Researcher: The target is acylphosphatase from Lactonifactor: MKIRQRLRIMESSNQKDLKIKLFFLADQMGLSGWIQHEAEGIVAAEIQGEEECLNLYLEQSMALYHISKERLICGPAKKGEAAREGLKIG

The starting nanobody, numbered sequentially along its chain, is: QVQLVESGGGLVQAGGSLRLSCAASGITVGDYIMAWYRQDPGKQRALVARILRLGVTDYDDSVKGRFTISRDNAKNTVHLQMNSLKPEDTAVYYCNAYHATRREDYWGQGTQVTVSS

A model of the two together, with the target as the first chain:
């Protein structure tokens, strides 16, 4: 099942370049969507692809970059893909 | 109906060991990120250890080398082996089962660990 997952990750002072790290992992895993800084040290993203791949992406991100679950907020997943190609970083 | 039941807490002398257990029902522990959290009076719960679905573990720096999280899929349990205990380890310990994209976040009732000097 292809899904589109909105998420927000709060940066800590110990995690420089989190946006870039999240981008590279998503790109390596063939996911699409966008990742950008929001104001106030928050990385926001909408990532799309196969549901199991997204689940794995989030688990690997949390492990590799030491992200606690309290710093990761997932919105409700939406079915289907947006009319966007590739992965953008802002 | 999801239920997480902790056991194995108690009073122990500094330098001693305890093994916490978390028995799950209503979920399969292998499908979740399983974790142990601690709570000090008047503070928020803090992560102590977690084990991801693929078996990767992660620890708070204060417990690395002393605590070990493990999962037994056959018994549907998760454990925290706590060695070289210090008075600072005194807290209520909670079992947690978490799934990010399903937005599931289940908690046990907690078990008290008290380490005397």
């Amino acid at each position: 099942m292809k899904i589109r997952q909105r998420l927000r990750i709060m940066e800590s002072s110990n995690q420089k370049d989190l946006k870039i790290k999240l981008f590279f992992l998503a790109d390596q895993m063939g996911l699409s969507g966008w990742i950008q800084h929001e104001a106030e040290g928050i990385v926001a993203a909408e990532i799309q692809g196969e549901e199991e791949c997204l689940n794995l992406y989030l688990e690997q991100s949390m492990a590799l970059y030491h992200i606690s679950k309290e710093r990761l907020i997932c919105g409700p997943a939406k079915k289907g893909e947006a009319a966007r190609e590739g992965l953008k970083i802002g | 109906q999801v239920q997480l039941v902790e056991s194995g807490g108690g009073l122990v002398q500094a330098g001693g060991s305890l093994r916490l257990s978390c028995a799950a029902s209503g979920i399969t522990v292998g499908d979740y990120i399983m974790a142990w959290y601690r709570q000090d009076p008047g503070k928020q719960r803090a992560l102590v250890a977690r084990i991801l679905r693929l078996g990767v573990t992660d620890y708070d720096d204060s417990v690395k080398g002393r605590f070990t999280i493990s999962r037994d899929n056959a018994k549907n349990t998760v454990h925290l082996q706590m060695n070289s205990l210090k008075p600072e380890d005194t807290a209520v310990y909670y079992c947690n089962a978490y799934h990010a994209t399903r937005r599931e976040d289940y908690w046990g009732q907690g078990t008290q660990v008290t380490v005397s000097s």

All structures and binding outcomes here are computed, not measured.

Rate L52I/N96Y as positive, negative or null for affinity.

Modeller: Strongly negative, by prediction. In the starting design, binder L52 in CDR2 rests against target E59, and N96 in CDR3 grazes target K69. The mutant has no reliable binding pose. Isoleucine's branch near the backbone or tyrosine's bulk may fit poorly, but their effects cannot be separated.

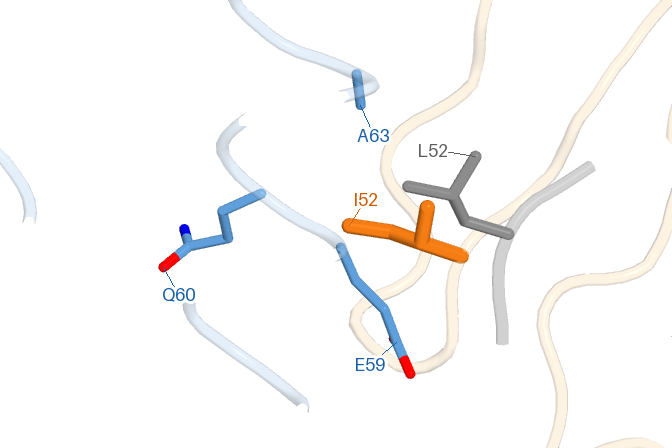
L52I beside target E59, Q60 and A63, with the old side chain gray, the new one orange and target residues blue. The close-ups each come from a single predicted structure, whose polar contacts are dashed; the description keeps to bonds found in a majority of the models.

Researcher: Identify the impact of R53T/D58S on binding strength.

Modeller: Predicted binding strength increases, making this the current lead. Both changes are in CDR2. Binder R53 forms a salt bridge with target E59; threonine replaces it with a hydrogen bond, keeping the packing and the backbone hydrogen bond. Binder D58 only brushes target H66, and serine makes no lasting contact. The salt bridge appears dispensable, though either change could account for the gain.

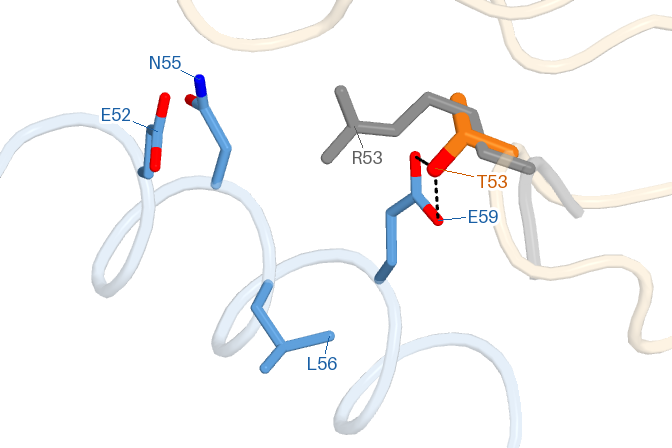
R53T with target E52, N55, L56 and E59.

Researcher: What happens to affinity when I33N/L54F is introduced?

Modeller: Predicted affinity falls sharply. Binder I33 in CDR1 lies against target E59 and M62, and binder L54 in CDR2 against target L56. With both changed, no dependable pose emerges. Asparagine may be too polar for its patch, or phenylalanine too large for its own.

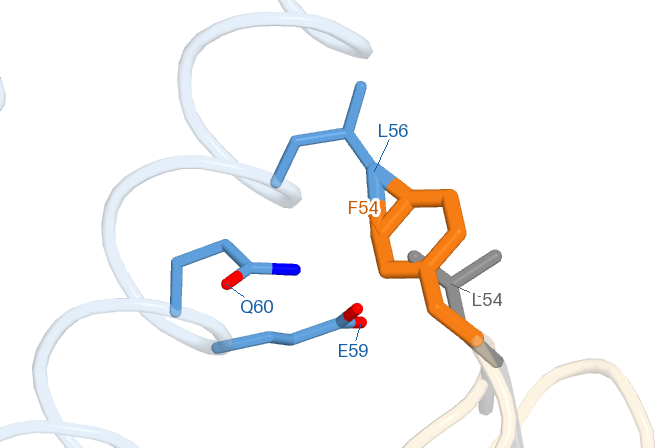
L54F with target L56, E59 and Q60.

Researcher: If we make Y98S/R103Y, do we lose affinity?

Modeller: Yes, the predicted loss is large. In CDR3, Y98 packs against target K69, while R103 lies along target C74, G75 and P76. The mutant cannot be placed with confidence. Serine removes a broad ring and tyrosine replaces a flexible, charged chain, and either could be responsible.

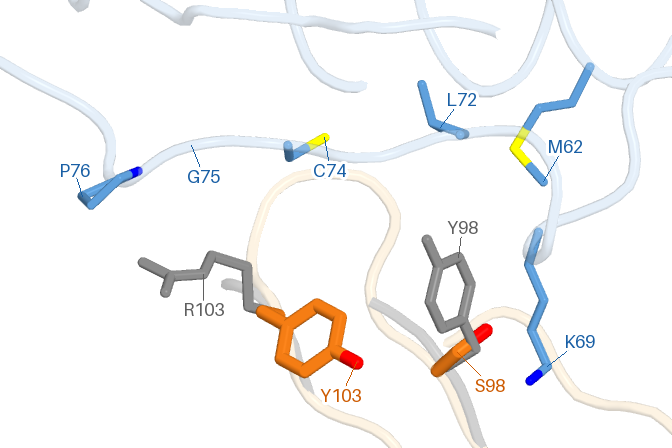
Y98S/R103Y overlaid on the lead's pose, with target M62, K69, L72, C74, G75 and P76.

Researcher: Is H99F positive, negative or null for affinity?

Modeller: Negative, most likely, going by the prediction. Binder H99 in CDR3 only skims target N55, whereas phenylalanine packs against it. The added contact does not explain the decline, though a nonpolar ring may be a poor neighbour for a polar amide.

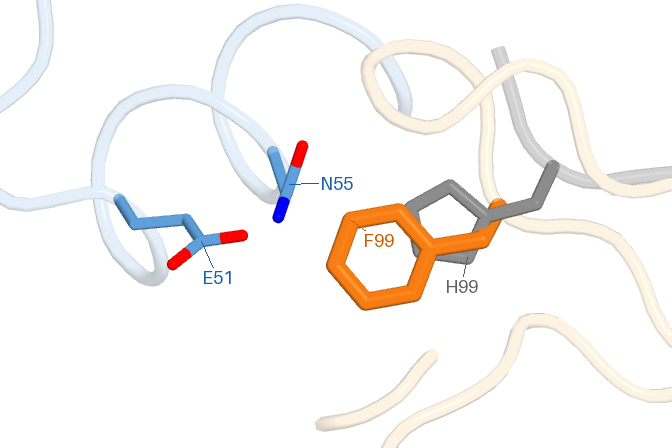
H99F with target E51 and N55.

Researcher: Identify the impact of R50L on binding strength.

Modeller: Computed binding strength decreases greatly. In the current lead, R50 of CDR2 only lightly touches target M62, A63 and I67, yet leucine leaves no trustworthy pose. In the starting design this arginine hydrogen-bonds to the target's backbone, so perhaps leucine lacks the reach to span the gap.

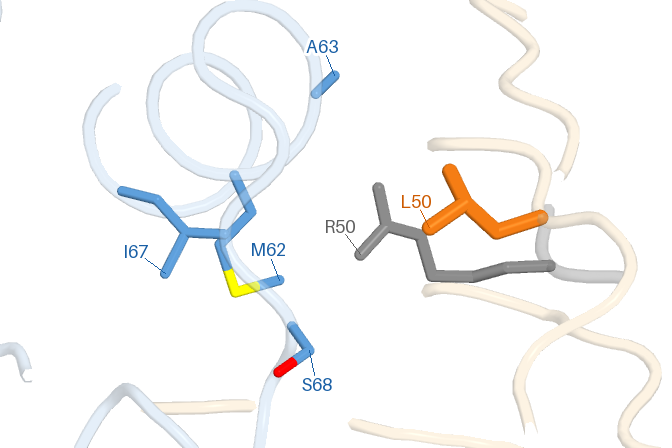
R50L with target M62, A63, I67 and S68.

Researcher: What happens to affinity with T101L?

Modeller: Predicted affinity rises, and this becomes the current lead. Binder T101 in CDR3 touches target Q5 and hydrogen-bonds to target N55. Leucine gives up that bond but packs against the target's Q5, L54, N55 and L58. Covering those two helix leucines with a nonpolar side chain probably outweighs the lost bond.

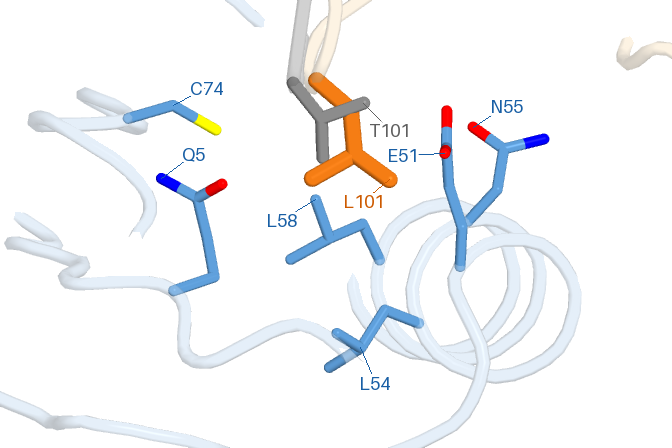
T101L with target Q5, E51, L54, N55, L58 and C74.

Researcher: If we make D105W, do we lose affinity?

Modeller: Yes, predicted affinity drops steeply. Binder D105 in CDR3 forms a salt bridge with target K69, and with tryptophan there is no credible pose. A bulky, neutral ring cannot balance the lysine's charge, which is a likely cause.

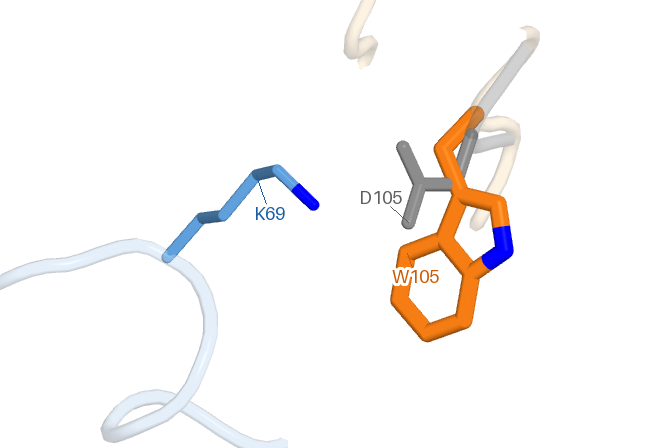
D105W overlaid on the lead's pose, with target K69.

Researcher: Rate R50W as positive, negative or null.

Modeller: Null, most likely: predicted affinity is about the same, and we keep arginine. Its hydrogen bond to the backbone of target I67 gives way to tryptophan packing on target M62 and A63, while binder framework residue Y37 loses contact with target K69. Since tryptophan is tolerated and leucine is not, size may matter more here than charge.

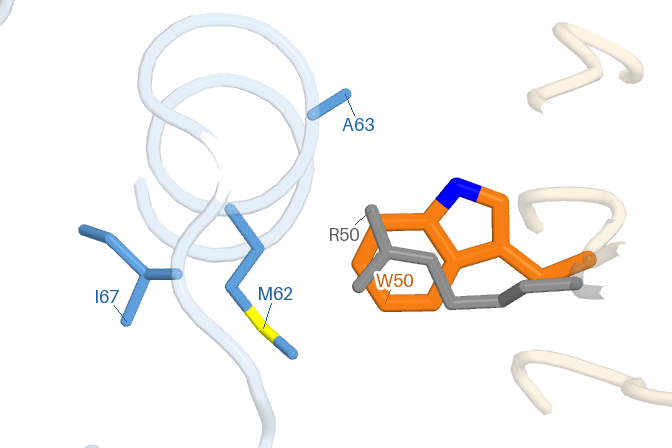
R50W with target M62, A63 and I67.

Researcher: Identify the impact of Y98E on binding strength.

Modeller: Predicted binding strength decreases sharply. Binder Y98 lies against target K69, and although glutamate could in principle pair with that lysine, no convincing pose results. This suggests that the ring's packing surface is worth more here than an opposite charge.

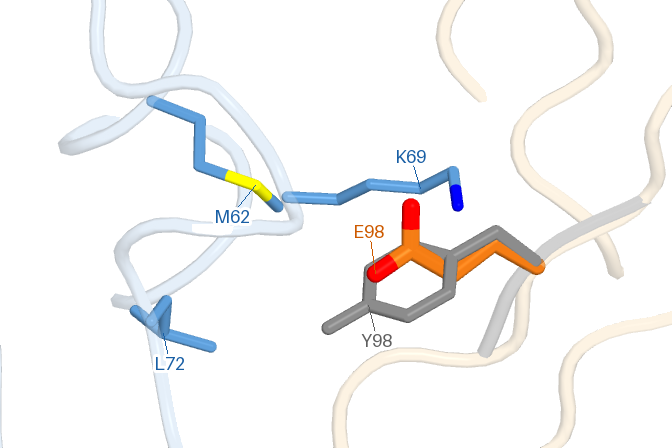
Y98E overlaid on the lead's pose, with target M62, K69 and L72.

Researcher: What happens to affinity when T53S/S58N is introduced?

Modeller: Modelled affinity rises, and both changes enter the current lead. Serine at binder position 53 keeps both hydrogen bonds to target E59 but loses threonine's packing. At binder position 58, serine has no stable contact, while asparagine just reaches target M62 and A63. These small shifts do not clearly explain the gain or assign it to either change.

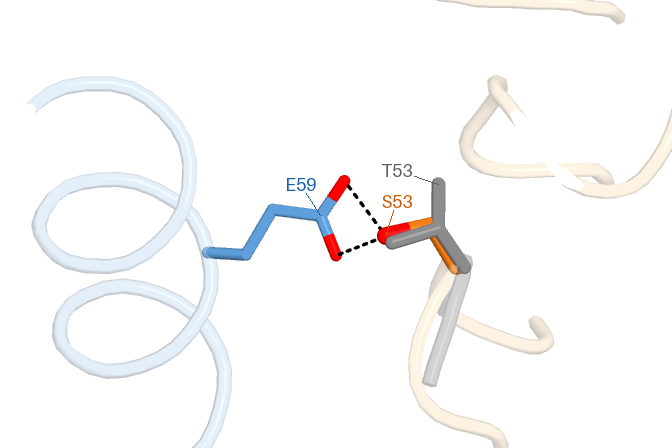
T53S with target E59.

Researcher: If we make I33H/L101R, do we lose affinity?

Modeller: Yes, a great deal, according to the prediction. Binder I33 covers target E59 and M62, and L101 covers the target's Q5, L54, N55 and L58. The mutant has no reliable pose. Both changes put polar groups on partly hydrophobic surfaces, a plausible cost, though neither is tested alone.

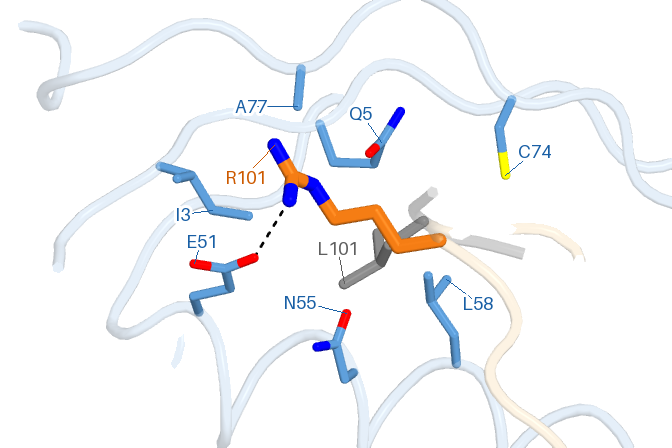
L101R with target I3, Q5, E51, N55, L58, C74 and A77.

Researcher: Rate L52F as positive, negative or null for affinity.

Modeller: Strongly positive, by prediction, so it joins the current lead. Binder L52 contacts target E59 and A63; phenylalanine keeps both and adds M62. Its flat ring probably covers this face of the helix more fully, and aromatic rings pack well against methionine.

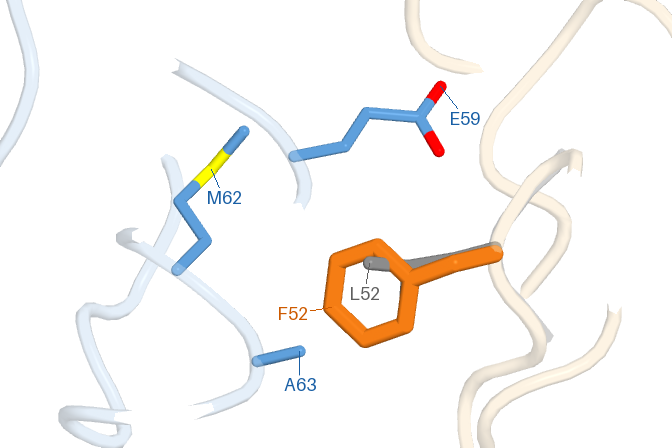
L52F with target E59, M62 and A63.

Researcher: Identify the impact of D105E on binding strength.

Modeller: Predicted binding strength is essentially unaffected, and aspartate stays. Glutamate preserves the salt bridge to target K69 and also packs against it. Elsewhere, binder L101 gains contact with target I3, while binder Y98 loses target M62. Set beside D105W, this suggests that the negative charge matters more than the exact length.

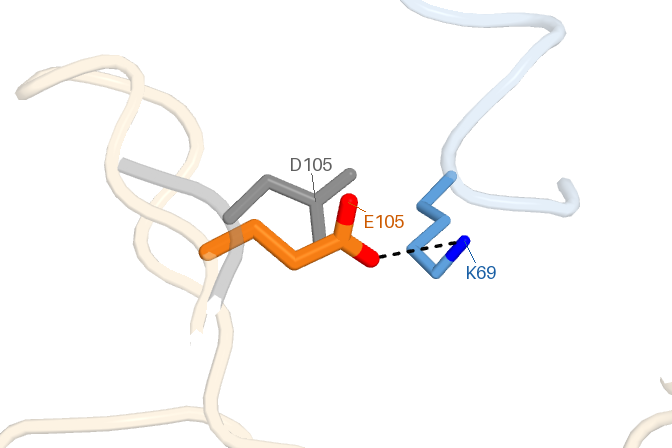
D105E with target K69.

Researcher: What happens to affinity with F52W/Y98Q?

Modeller: Predicted affinity falls a long way, and the binder adopts a different pose. Binder F52 sits on target E59, M62 and A63, whereas tryptophan lies on N55, L56 and E59. Binder Y98 packs against target M62 and K69, but glutamine holds no consistent contact. Tryptophan may be too big, though replacing Y98 could be enough by itself.

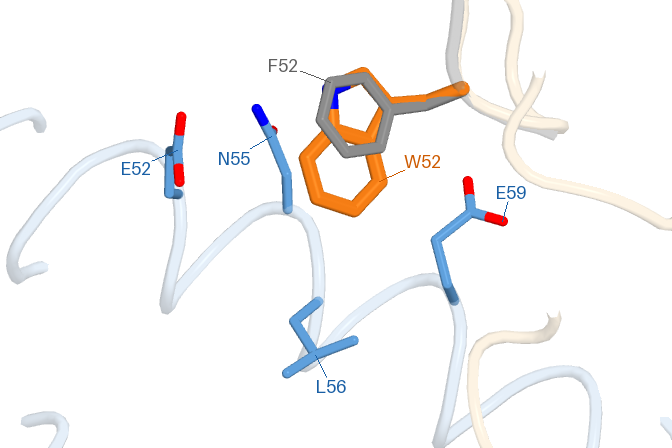
F52W with the previous binder overlaid on the mutant's pose, beside target E52, N55, L56 and E59.

Researcher: If we make N58M, do we lose affinity?

Modeller: Yes, computed affinity falls heavily. In the current lead, binder N58 hydrogen-bonds to the backbone of target A63; methionine instead packs on A63 and H66. Binder R50 also loses its hydrogen bonds to the backbone of target M62 and I67, although binder N96 gains one to target K69. Earlier leads manage with aspartate or serine here, so methionine's longer, nonpolar chain may be disturbing the polar contacts around it.

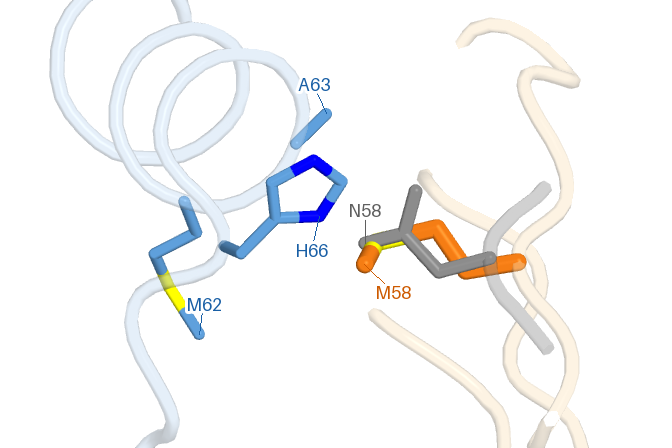
N58M with target M62, A63 and H66.

Researcher: Is R50V/Y98V positive, negative or null for affinity?

Modeller: Strongly negative, by prediction. Binder R50 packs on target M62 and hydrogen-bonds to the backbone of M62 and I67, while Y98 rests on target M62 and K69. With two valines, no dependable pose remains. Both are probably too short, consistent with earlier losses at these positions, but their shares are unknown.

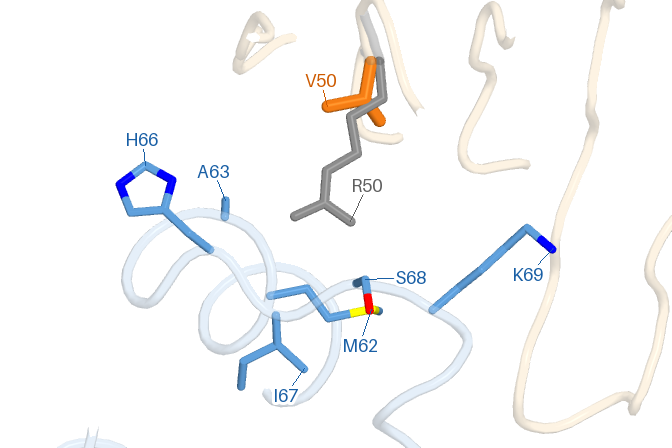
R50V overlaid on the lead's pose, with target M62, A63, H66, I67, S68 and K69.

Researcher: Which design is best overall?

Modeller: The one carrying L52F, R53S, D58N and T101L relative to the start. It is predicted to bind far better than the starting nanobody, with a confidently modelled interface. Its sequence is: QVQLVESGGGLVQAGGSLRLSCAASGITVGDYIMAWYRQDPGKQRALVARIFSLGVTNYDDSVKGRFTISRDNAKNTVHLQMNSLKPEDTAVYYCNAYHALRREDYWGQGTQVTVSS

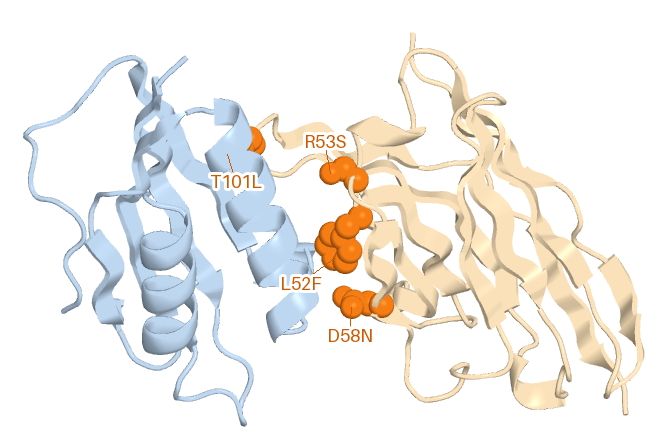
The whole final complex, with the target pale blue, the binder pale orange and side chains that differ from the start as orange spheres.

Researcher: What does this target want from a binder?

Modeller: The predictions favor nonpolar cover for the target helix that runs through L54, L58 and M62. The clearest gains come from phenylalanine at binder position 52, over target E59, M62 and A63, and leucine at 101, over the target's L54 and L58. Binder I33, L54 and R103 add packing, though they are only ever changed in pairs with other positions.

Around target K69, the predictions favor tyrosine at binder position 98 and an acidic side chain at 105, with Y37 also in contact. Position 50 appears to need a large residue, arginine or tryptophan. Small polar side chains suit 53 and 58, with serine hydrogen-bonding to target E59 and asparagine to the backbone of target A63.

They disfavor shorter aliphatic residues at binder position 50, methionine at 58, loss of the ring at 98, phenylalanine at 99 and tryptophan at 105. Added hydrophobic bulk seems to help where it meets nonpolar target surface, and is best avoided where it displaces the partner of K69 or crowds polar contacts.